Antibody Fv substitutions against a polymerase beta nucleotidyltransferase domain-containing protein

The target is a polymerase beta nucleotidyltransferase domain-containing protein from Gammaproteobacteria, possibly represented here by a single domain. The site comprises an acidic helical stretch, the loop and strand that follow it, and a few neighbouring residues.

Target sequence: MDCGLNERVIRQIQQVMAENPEIGKAILYGSRAKGNYRNGSDIDLTLIADNEASLILDSIYQLDEQLDALFLPYSFDLSILSEIDNSNLVQHIQRVGVVFYQKISKNSVEIS

Starting Fv: VH: EVQLQQSGPELVKPGASVKMSCKASGYTSTLLGSHWVKQKPGQGLEWIGYINTYNGQAKYNEKFKGKATLTSDKSSSTAYMELSSLTSEDSAVYYCARGLNSYYWGQGTLVTVSA VL: DIVMTQSPATLSVTPGDRVSLSCRASQSVKRRLHWYRQKSHESPRLLIKYASVLESGIPSRFSGSGSGSDFTLSINSVEPEDVGVYYCQNKKQGILTFGSGTKLEIK

Co-folded model of the target and the binder:
């Protein structure tokens, strides 16, 4: 993934998301998804609930606090995709959004 | 329910150091950073710094680097702040604040620096 | 650094008045703007989070609006217990920034 973040930063953020089982997927959008970012550009992420789970506003607040505790030099803009009512923003995400995090399927089977 | 209990008031002389505590009980002991905030009498709120009480990492307002030192004890869910080289400008109430989506505040620790 | 400026500095009102308190940020904070009230000799208490979300246990006469850099706290009928200093606050990258405060007084 080439969004202006090094691999270590990306893995740290993904790890935090993995600690939240209600998150099925996170979509990166905005300048970092388009490739026209600057140093200090926000990290714009919208969340999709895991299968049968719920994402609520408190889920966003918890994630925001966990990300702040990483002490990264970046600002996060977090949302729940199903809660966005701005049609222009939804279309932007559909057009330029890239998968930043996807939960590993629990149906994977080890073949030994 | 979250409760933050801060250590009691301190009356100290110029040039001394003081170390105060903020103990959390209840729900948030595993997910909290602890913010520290200064309020001089009749004045506003000034952020000092933040410490992740789980891993001990701290971030400071540049104004307070060298004045404040933040530490923590994960096993007791306690955050500490030490103020060094005290002057009358350090006389204030010092709050700790913690939370995920609703910040909880301690009752404050009054520090009075007098000759 | 973000600077948040509140106005007015002091507001003297009569019970029952409708009031609005302003908070302006030097750069966009989107919706990451929170409102606290501090009564005399007490710690701050959260009233409104993320510009407009009322904290549990806060009376419905309080409301918040705005996004970006201009925010308003409204009280649609002031009660004597609302006396105190109101602060707006932003959190960014672990840093808390407080507004200058608005003191609400009863005439």
């Amino acid at each position: 993934m080439d969004c202006g973040l090094n691999e270590r930063v990306i893995r740290q953020i993904q790890q935090v998301m993995a600690e939240n089982p209600e998150i099925g997927k996170a979509i990166l959008y905005g300048s970092r998804a388009k490739g026209n970012y600057r140093n200090g550009s926000d990290i714009d992420l919208t969340l999709i609930a895991d299968n049968e789970a719920s994402l609520i506003l408190d889920s966003i607040y918890q994630l925001d606090e966990q990300l702040d505790a990483l002490f990264l030099p970046y600002s996060f803009d977090l949302s729940i995709l199903s809660e966005i009512d701005n049609s222009n923003l939804v279309q932007h995400i559909q057009r330029v959004g890239v998968v930043f995090y996807q939960k590993i399927s629990k149906n994977s089977v080890e073949i030994s | 329910e979250v409760q933050l209990q801060q250590s009691g008031p301190e009356l100290v002389k110029p040039g001394a150091s003081v170390k105060m505590s903020c103990k959390a009980s209840g729900y948030t002991s595993t997910l909290l950073g602890s913010h520290w905030v200064k309020q001089k009498p009749g004045q506003g709120l000034e952020w000092i710094g933040y410490i992740n009480t789980y891993n001990g990492q701290a971030k400071y307002n540049e104004k307070f680097k060298g004045k404040a030192t933040l530490t923590s004890d994960k096993s007791s869910s306690t955050a500490y702040m030490e103020l060094s080289s005290l002057t009358s400008e350090d006389s204030a109430v010092y709050y700790c604040a913690r939370g995920l989506n609703s910040y909880y505040w301690g009752q404050g620790t009054l520090v009075t620096v007098s000759a | 650094d973000i600077v948040m400026t509140q106005s007015p500095a002091t507001l003297s009102v009569t019970p029952g008045d409708r009031v609005s308190l302003s908070c302006r940020a030097s750069q966009s904070v989107k919706r990451r703007l929170h409102w606290y009230r501090q009564k005399s000799h007490e710690s701050p208490r959260l009233l409104i989070k993320y510009a407009s979300v009322l904290e549990s246990g806060i009376p419905s006469r309080f409301s918040g609006s705005g996004s970006g850099s201009d925010f308003t706290l409204s009280i649609n009928s002031v009660e004597p217990e609302d006396v105190g200093v109101y602060y707006c606050q932003n959190k960014k990258q672990g840093i808390l920034t407080f507004g200058s405060g608005t003191k609400l007084e009863i005439k």

All structures and outcomes are computed predictions, and no binding has been measured. Numbering is sequential along each chain. Antibody residues are marked HC (heavy chain) or LC (light chain), and unmarked residues belong to the target. Each trial is compared with the parent sequence, meaning the best design so far. The starting Fv cannot be placed reliably on the target.

1. The substitution is G to D at HC position 33, in CDR-H1, where no contacts can be assigned. The variant underperforms in silico. Its placement is also uncertain, so contacts offer no explanation.

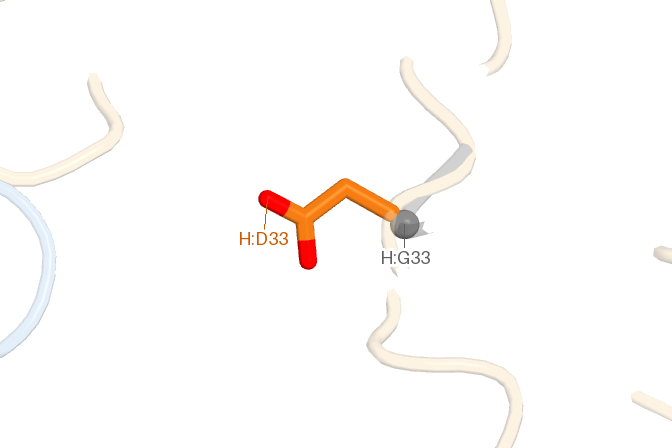
G to D at HC position 33, with the old binder overlaid on the new pose and no target residue near enough to draw; close-ups show old side chains in gray, new ones in orange and target residues in blue. In every panel, a dashed line is a polar contact in that particular model; the text follows the consensus of the predictions, so the two can differ.

2. Three LC residues without assignable contacts change: R to N at position 32 (CDR-L1), and Q to Y at 93 and G to N at 94 (CDR-L3). The predicted effect is negative. The binding mode remains unresolved, and the substitutions cannot be judged separately.

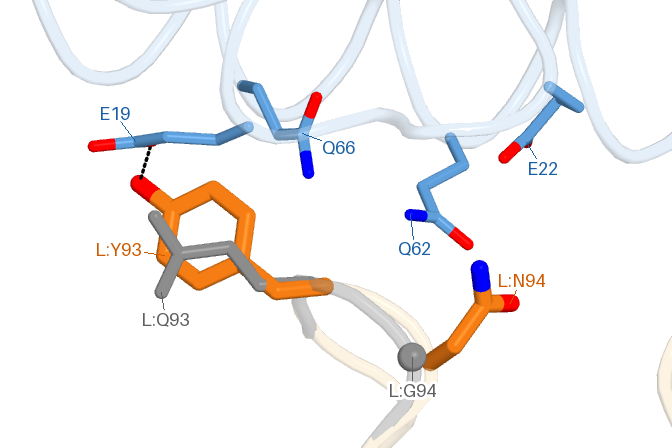
Q to Y at LC position 93 and G to N at 94, with the old binder overlaid on the new pose, beside E19, E22, Q62 and Q66.

3. The substitution is G to M at HC position 99, in CDR-H3, again without known contacts. The modelled interface improves, and the variant becomes the parent sequence. A defined binding mode emerges, although HC M99 only grazes E65. The benefit may be indirect, with methionine filling space or restricting a flexible loop.

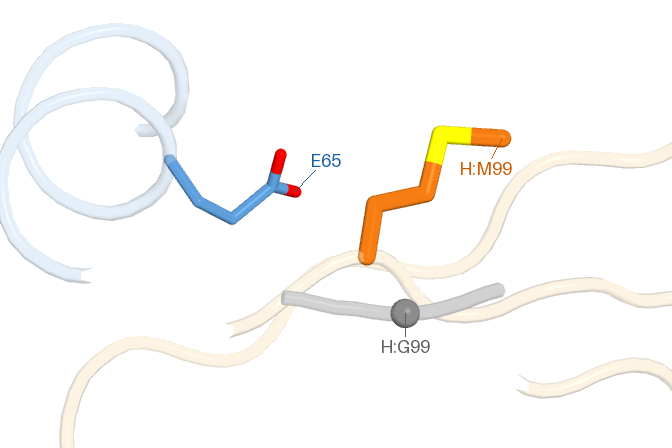
G to M at HC position 99, beside E65.

4. This trial combines Y to R at HC position 50 (CDR-H2) with K to R at LC position 30 and R to N at LC position 32 (CDR-L1). HC Y50 hydrogen-bonds to E65 and rests against A69 and F71, LC K30 forms salt bridges with D42 and D77, and LC R32 hydrogen-bonds to the F76 backbone. The variant is predicted to bind far worse. It no longer docks reliably, plausibly because several anchors are disturbed at once.

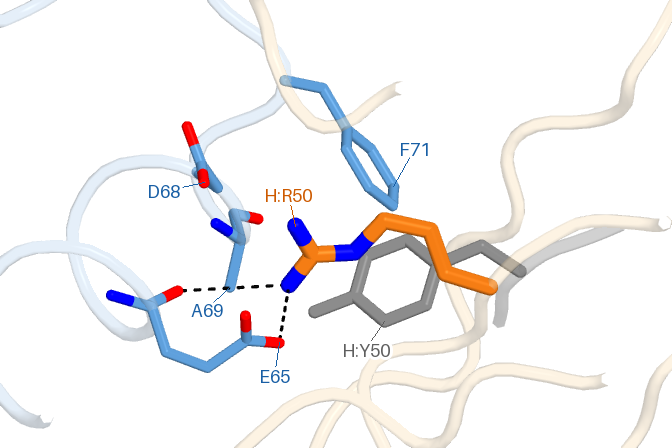
Y to R at HC position 50, beside E65, D68, A69 and F71.

5. The substitution is G to A at LC position 94, where glycine lightly contacts D68. The modelled interface deteriorates sharply. No reliable placement remains, suggesting that even an added methyl group is hard to accommodate here in this parent sequence.

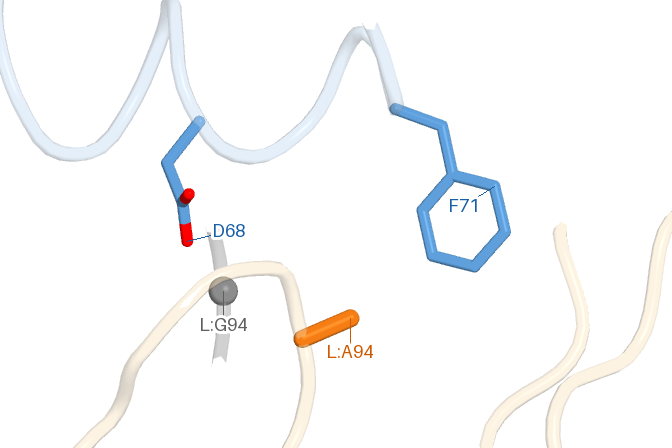
G to A at LC position 94, beside D68 and F71.

6. The HC receives S to N at position 29 and L to F at 31 (CDR-H1), and N to G at 101 (CDR-H3). HC S29 brushes Q66, HC L31 lies against V16 and Q66, and HC N101 against D58. Predicted binding is essentially unchanged, and the parent sequence is kept. HC N29 has no persistent contact, HC F31 meets A69, and HC G101 only skims D58. These contacts may be dispensable, or the changes may offset one another.

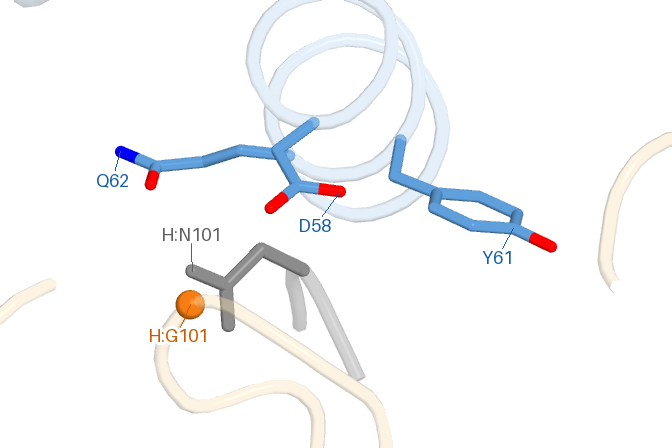
N to G at HC position 101, beside D58, Y61 and Q62.

7. The substitution is N to R at HC position 52, in CDR-H2, where asparagine hydrogen-bonds to the A69 backbone. It is predicted to impair binding. The Fv's position becomes uncertain, perhaps because a long, charged side chain fits poorly beside the nonpolar A69 and F71.

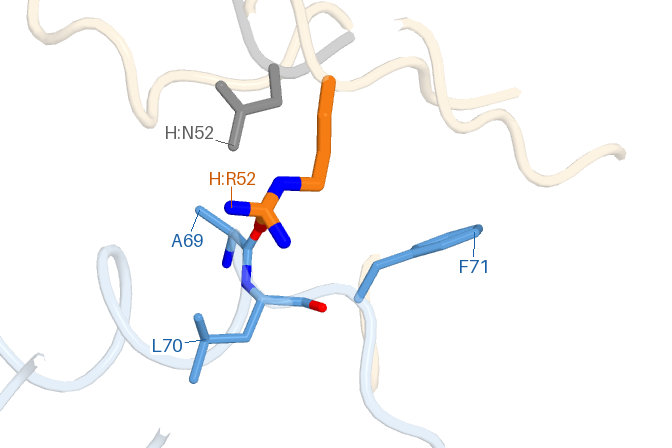
N to R at HC position 52, beside A69, L70 and F71.

8. The substitutions are L to K at HC position 31, L to G at HC position 100 (CDR-H3), and Q to M at LC position 93. HC L31 contacts V16 and Q66, while HC L100 lightly touches Y61, Q62 and E65. LC Q93 lies along P73 and Y74 and hydrogen-bonds to the P73 backbone. The variant outperforms in silico, and all three are carried forward. HC K31 forms a salt bridge with E19, HC G100 keeps the light contacts, and LC M93 spans P73, Y74 and S75. Elsewhere, HC K59 meets F71, and HC N101 gains a backbone-mediated hydrogen bond with Q62. Charge pairing and a closer fit may both contribute, but neither is isolated.

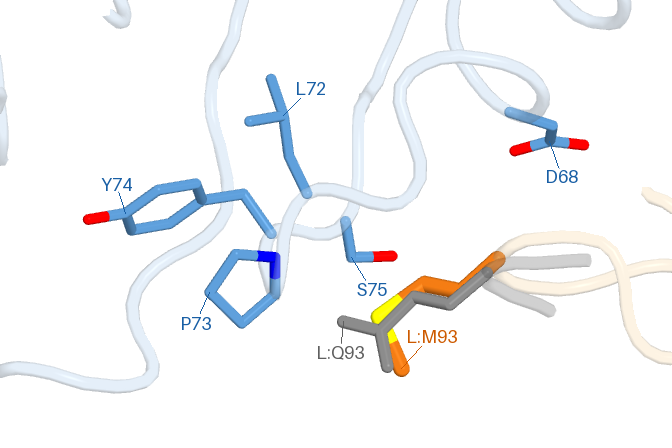
Q to M at LC position 93, beside D68, L72, P73, Y74 and S75.

9. The LC receives H to V at position 34 (CDR-L1), and K to Y at 92 and M to H at 93 (CDR-L3). LC H34 has no persistent target contact, LC K92 grazes S75, and LC M93 covers P73 to S75. The predicted effect is strongly negative. Yet LC Y92 hydrogen-bonds to S75, and LC H93 bonds to the L72 and Y74 backbones while resting on P73 and Y74. LC V34 stays out of contact. The contacts do not explain the decline, which could reflect lost positive charge or altered packing within the Fv.

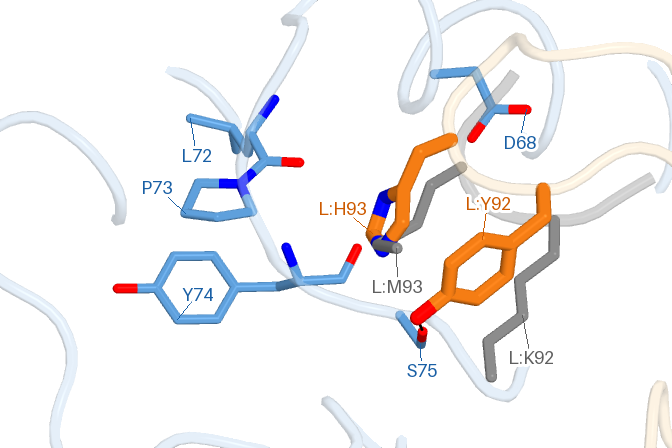
M to H at LC position 93 and K to Y at 92, beside D68, L72, P73, Y74 and S75.

10. This trial combines N to M at HC position 52 with M to E at LC position 93 and G to N at LC position 94. HC N52 brushes A69, LC M93 covers P73 to S75, and LC G94 has a backbone-mediated hydrogen bond with D68. The variant underperforms by a wide margin in silico. Its binding mode is unresolved. Glutamate may be repelled by the acidic site, and the other substitutions may crowd it.

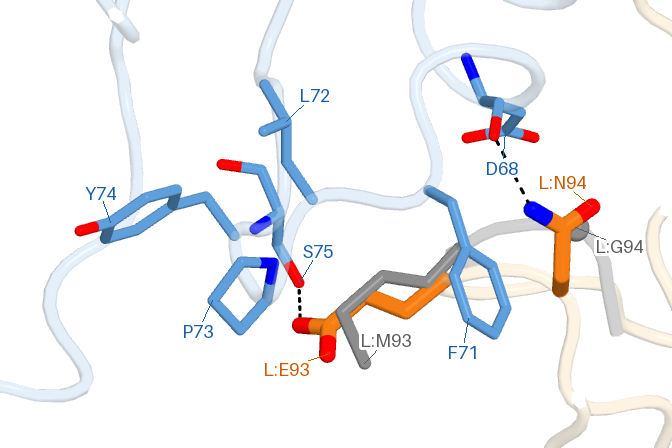
M to E at LC position 93 and G to N at 94, beside D68, F71, L72, P73, Y74 and S75.

11. The LC substitutions are R to Q at position 32 and V to L at 53 (CDR-L2). LC R32 now forms a salt bridge with D64, and LC V53 contacts L57. The variant is predicted to bind worse. LC Q32 hardly reaches D64, while LC L53 keeps the L57 contact. The lost charge pair is the likelier cause, and new packing and hydrogen bonding between HC Y103 and Y61 do not compensate.

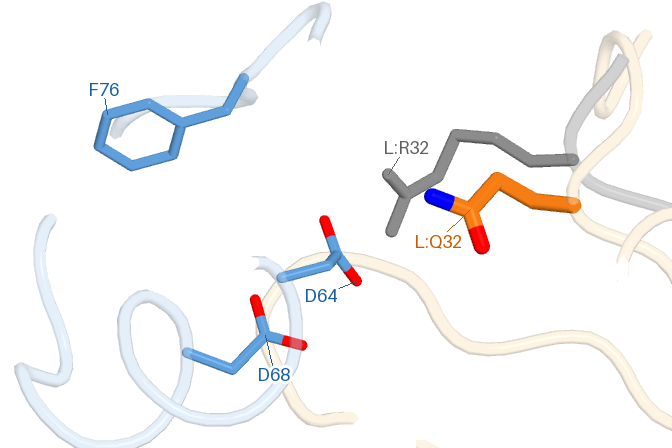
R to Q at LC position 32, beside D64, D68 and F76.

12. The substitution is V to T at LC position 53, where valine rests against L57. The predicted effect is neutral, and the parent sequence stands. LC T53 instead lies against Y61 and hydrogen-bonds to it, apparently an even exchange.

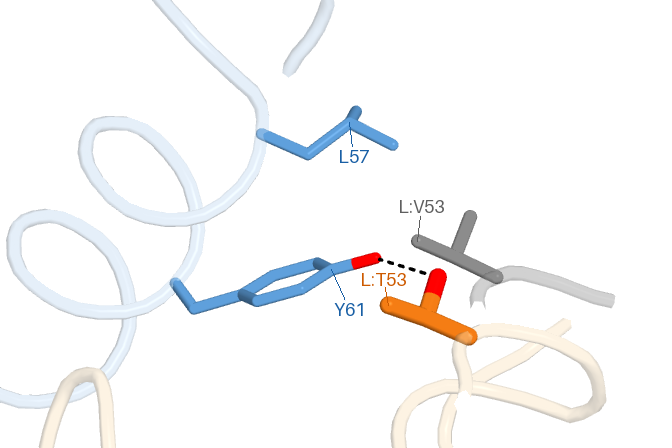
V to T at LC position 53, beside L57 and Y61.

13. The substitutions are L to N at HC position 32 (CDR-H1), N to V at HC position 52, and G to A at LC position 94. HC L32 lies against E65, HC N52 brushes A69, and LC G94 has its backbone-mediated bond with D68. The combination is predicted to improve binding and becomes the parent sequence. HC N32 keeps E65 and adds a hydrogen bond to Q62. HC V52 nestles against A69 and F71, as HC Y50 loses A69, and LC A94 rests on D68. A polar amide and a compact hydrophobic group plausibly suit their respective patches, though credit cannot be divided. The same alanine was strongly unfavourable in trial 5, so its effect appears to depend on the surrounding sequence.

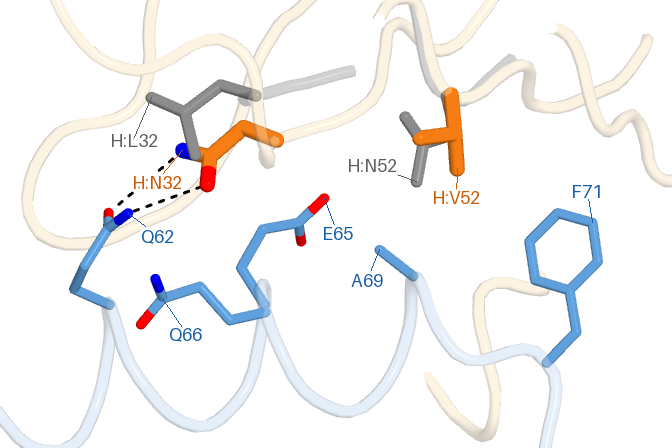
L to N at HC position 32 and N to V at 52, beside Q62, E65, Q66, A69 and F71.

14. This trial pairs N to Q at HC position 32 with M to W at LC position 93. HC N32 engages Q62 and E65, and LC M93 lies along P73 and Y74. The modelled interface deteriorates greatly. HC Q32 keeps the Q62 hydrogen bond but loses E65. LC W93 retains the packing and adds hydrogen bonds to S75 and the Y74 backbone. Contacts alone hardly account for the decline, although the extra bulk may strain the fit.

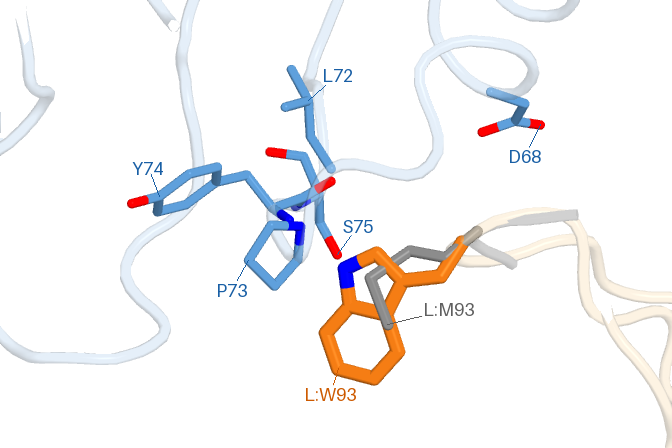
M to W at LC position 93, beside D68, L72, P73, Y74 and S75.

15. The substitutions are N to S at HC position 101 and R to K at LC position 32. HC N101 contacts D58 and has a backbone-mediated bond with Q62, and LC R32 hydrogen-bonds to the F76 backbone. The predicted effect is positive, and both are carried forward. HC S101 keeps only D58, while LC K32 holds the F76 bond and also forms a salt bridge with D64. Engaging both partners may explain the gain, although the serine could contribute.

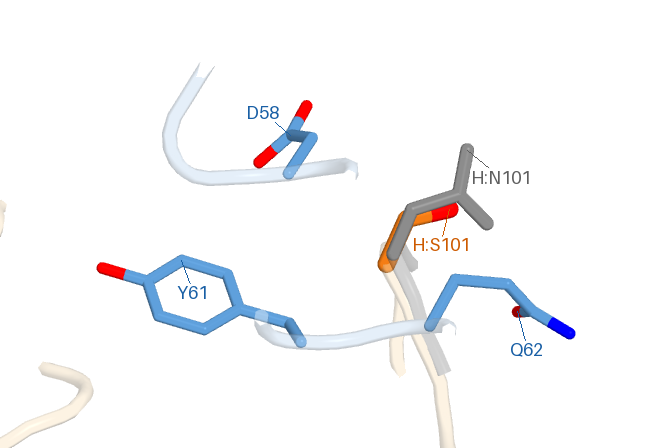
N to S at HC position 101, beside D58, Y61 and Q62.

16. The substitutions are Y to K at HC position 54 and N to T at 55 (CDR-H2), with V to T at LC position 53. Neither HC residue has a persistent target contact, and LC V53 grazes Y61. The variant performs comparably in silico and is not retained. The new HC residues remain out of contact, and LC T53 again hydrogen-bonds to Y61 without evident benefit.

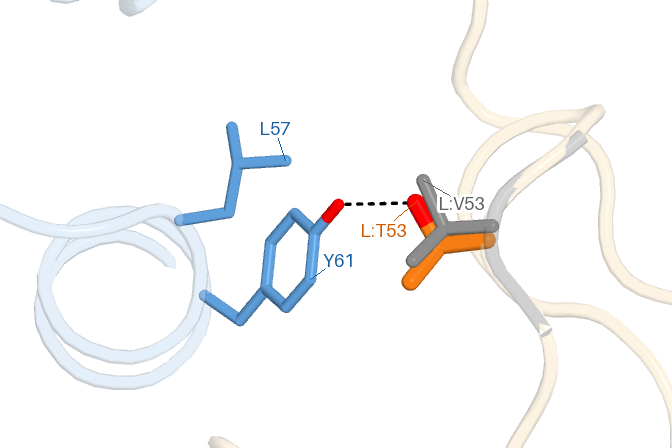
V to T at LC position 53, beside L57 and Y61.

17. The substitution is Y to H at HC position 50, where tyrosine hydrogen-bonds to E65 and lies against E65 and F71. The variant is predicted to bind worse. HC H50 keeps only F71, which LC A94 now also contacts. The shorter side chain probably cannot reach E65 as the tyrosine hydroxyl does.

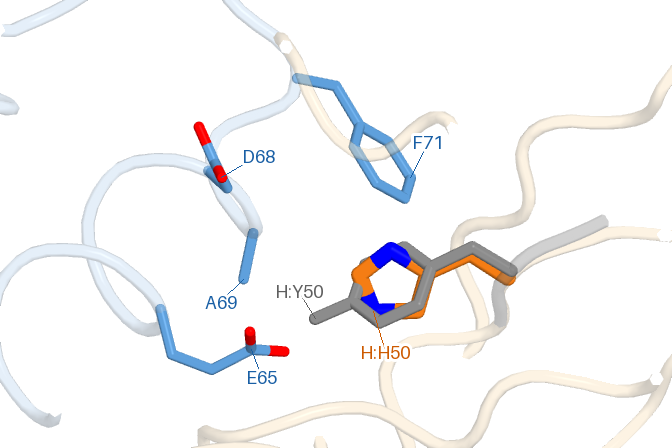
Y to H at HC position 50, beside E65, D68, A69 and F71.

18. The substitution is T to P at HC position 53, a CDR-H2 residue with no persistent target contact. The modelled interface is about as good as before, and the parent sequence is kept. Proline makes no steady contact either, and the loop seems to tolerate it.

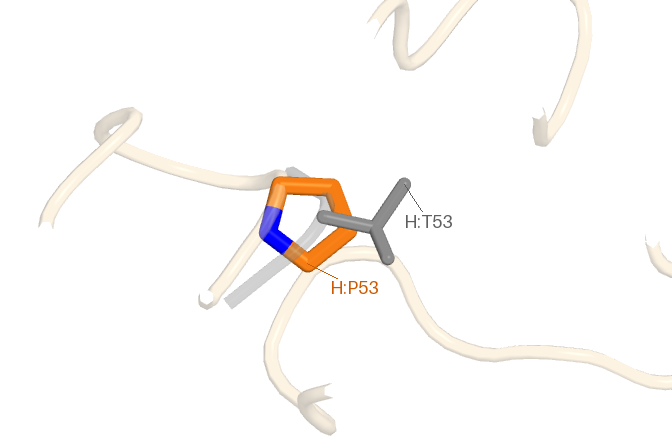
T to P at HC position 53, with no target residue near enough to draw.

The best design is that of trial 15, which is predicted to bind far better than the starting Fv and has a confidently modelled interface. It carries HC K31, N32, V52, M99, G100 and S101, and LC K32, M93 and A94.

Final Fv: VH: EVQLQQSGPELVKPGASVKMSCKASGYTSTKNGSHWVKQKPGQGLEWIGYIVTYNGQAKYNEKFKGKATLTSDKSSSTAYMELSSLTSEDSAVYYCARMGSSYYWGQGTLVTVSA VL: DIVMTQSPATLSVTPGDRVSLSCRASQSVKRKLHWYRQKSHESPRLLIKYASVLESGIPSRFSGSGSGSDFTLSINSVEPEDVGVYYCQNKKMAILTFGSGTKLEIK

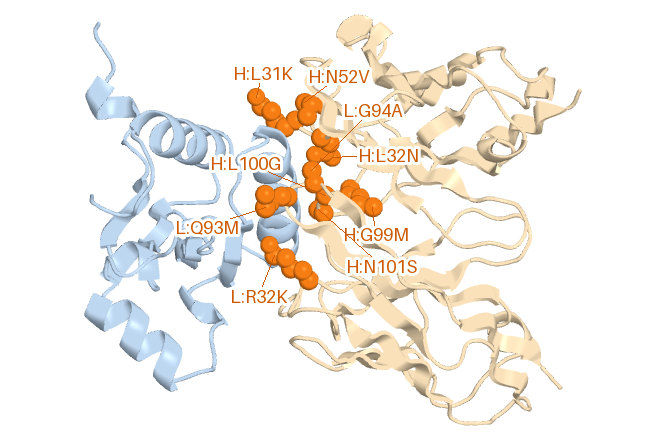
The final complex, with the target in pale blue, the binder in pale orange and side chains that differ from the start as orange spheres.

The predictions favor positive side chains placed directly opposite the target's carboxylates. HC K31 pairs with E19, LC K30 with D42 and D77, LC K32 with D64, the framework residue LC K49 with D58, and LC K91 with D64, E65 and D68. Along the helix, they favor tyrosine at HC position 50 to reach both E65 and F71, asparagine at HC position 32 for Q62, and a small residue at HC position 101 beside D58.

The less polar patches are best matched in the models by close packing: HC V52 against A69 and F71, HC Q57 and HC K59 against F71, LC Y50 and LC K49 against Y61, and flexible LC M93 along P73 to S75. Methionine is favored over glycine at HC position 99 despite little direct contact, whereas alanine at LC position 94 depends on context.

The predictions argue against aspartate at HC position 33, histidine at HC position 50 and long side chains at HC position 52. Designs that lose the charge at LC position 32, or put an aromatic or acidic residue at LC position 93, also fare worse, although those substitutions were tested only in combination. Added hydrogen bonds to Y61 or to the L72 to S75 segment do not by themselves signal better predicted binding.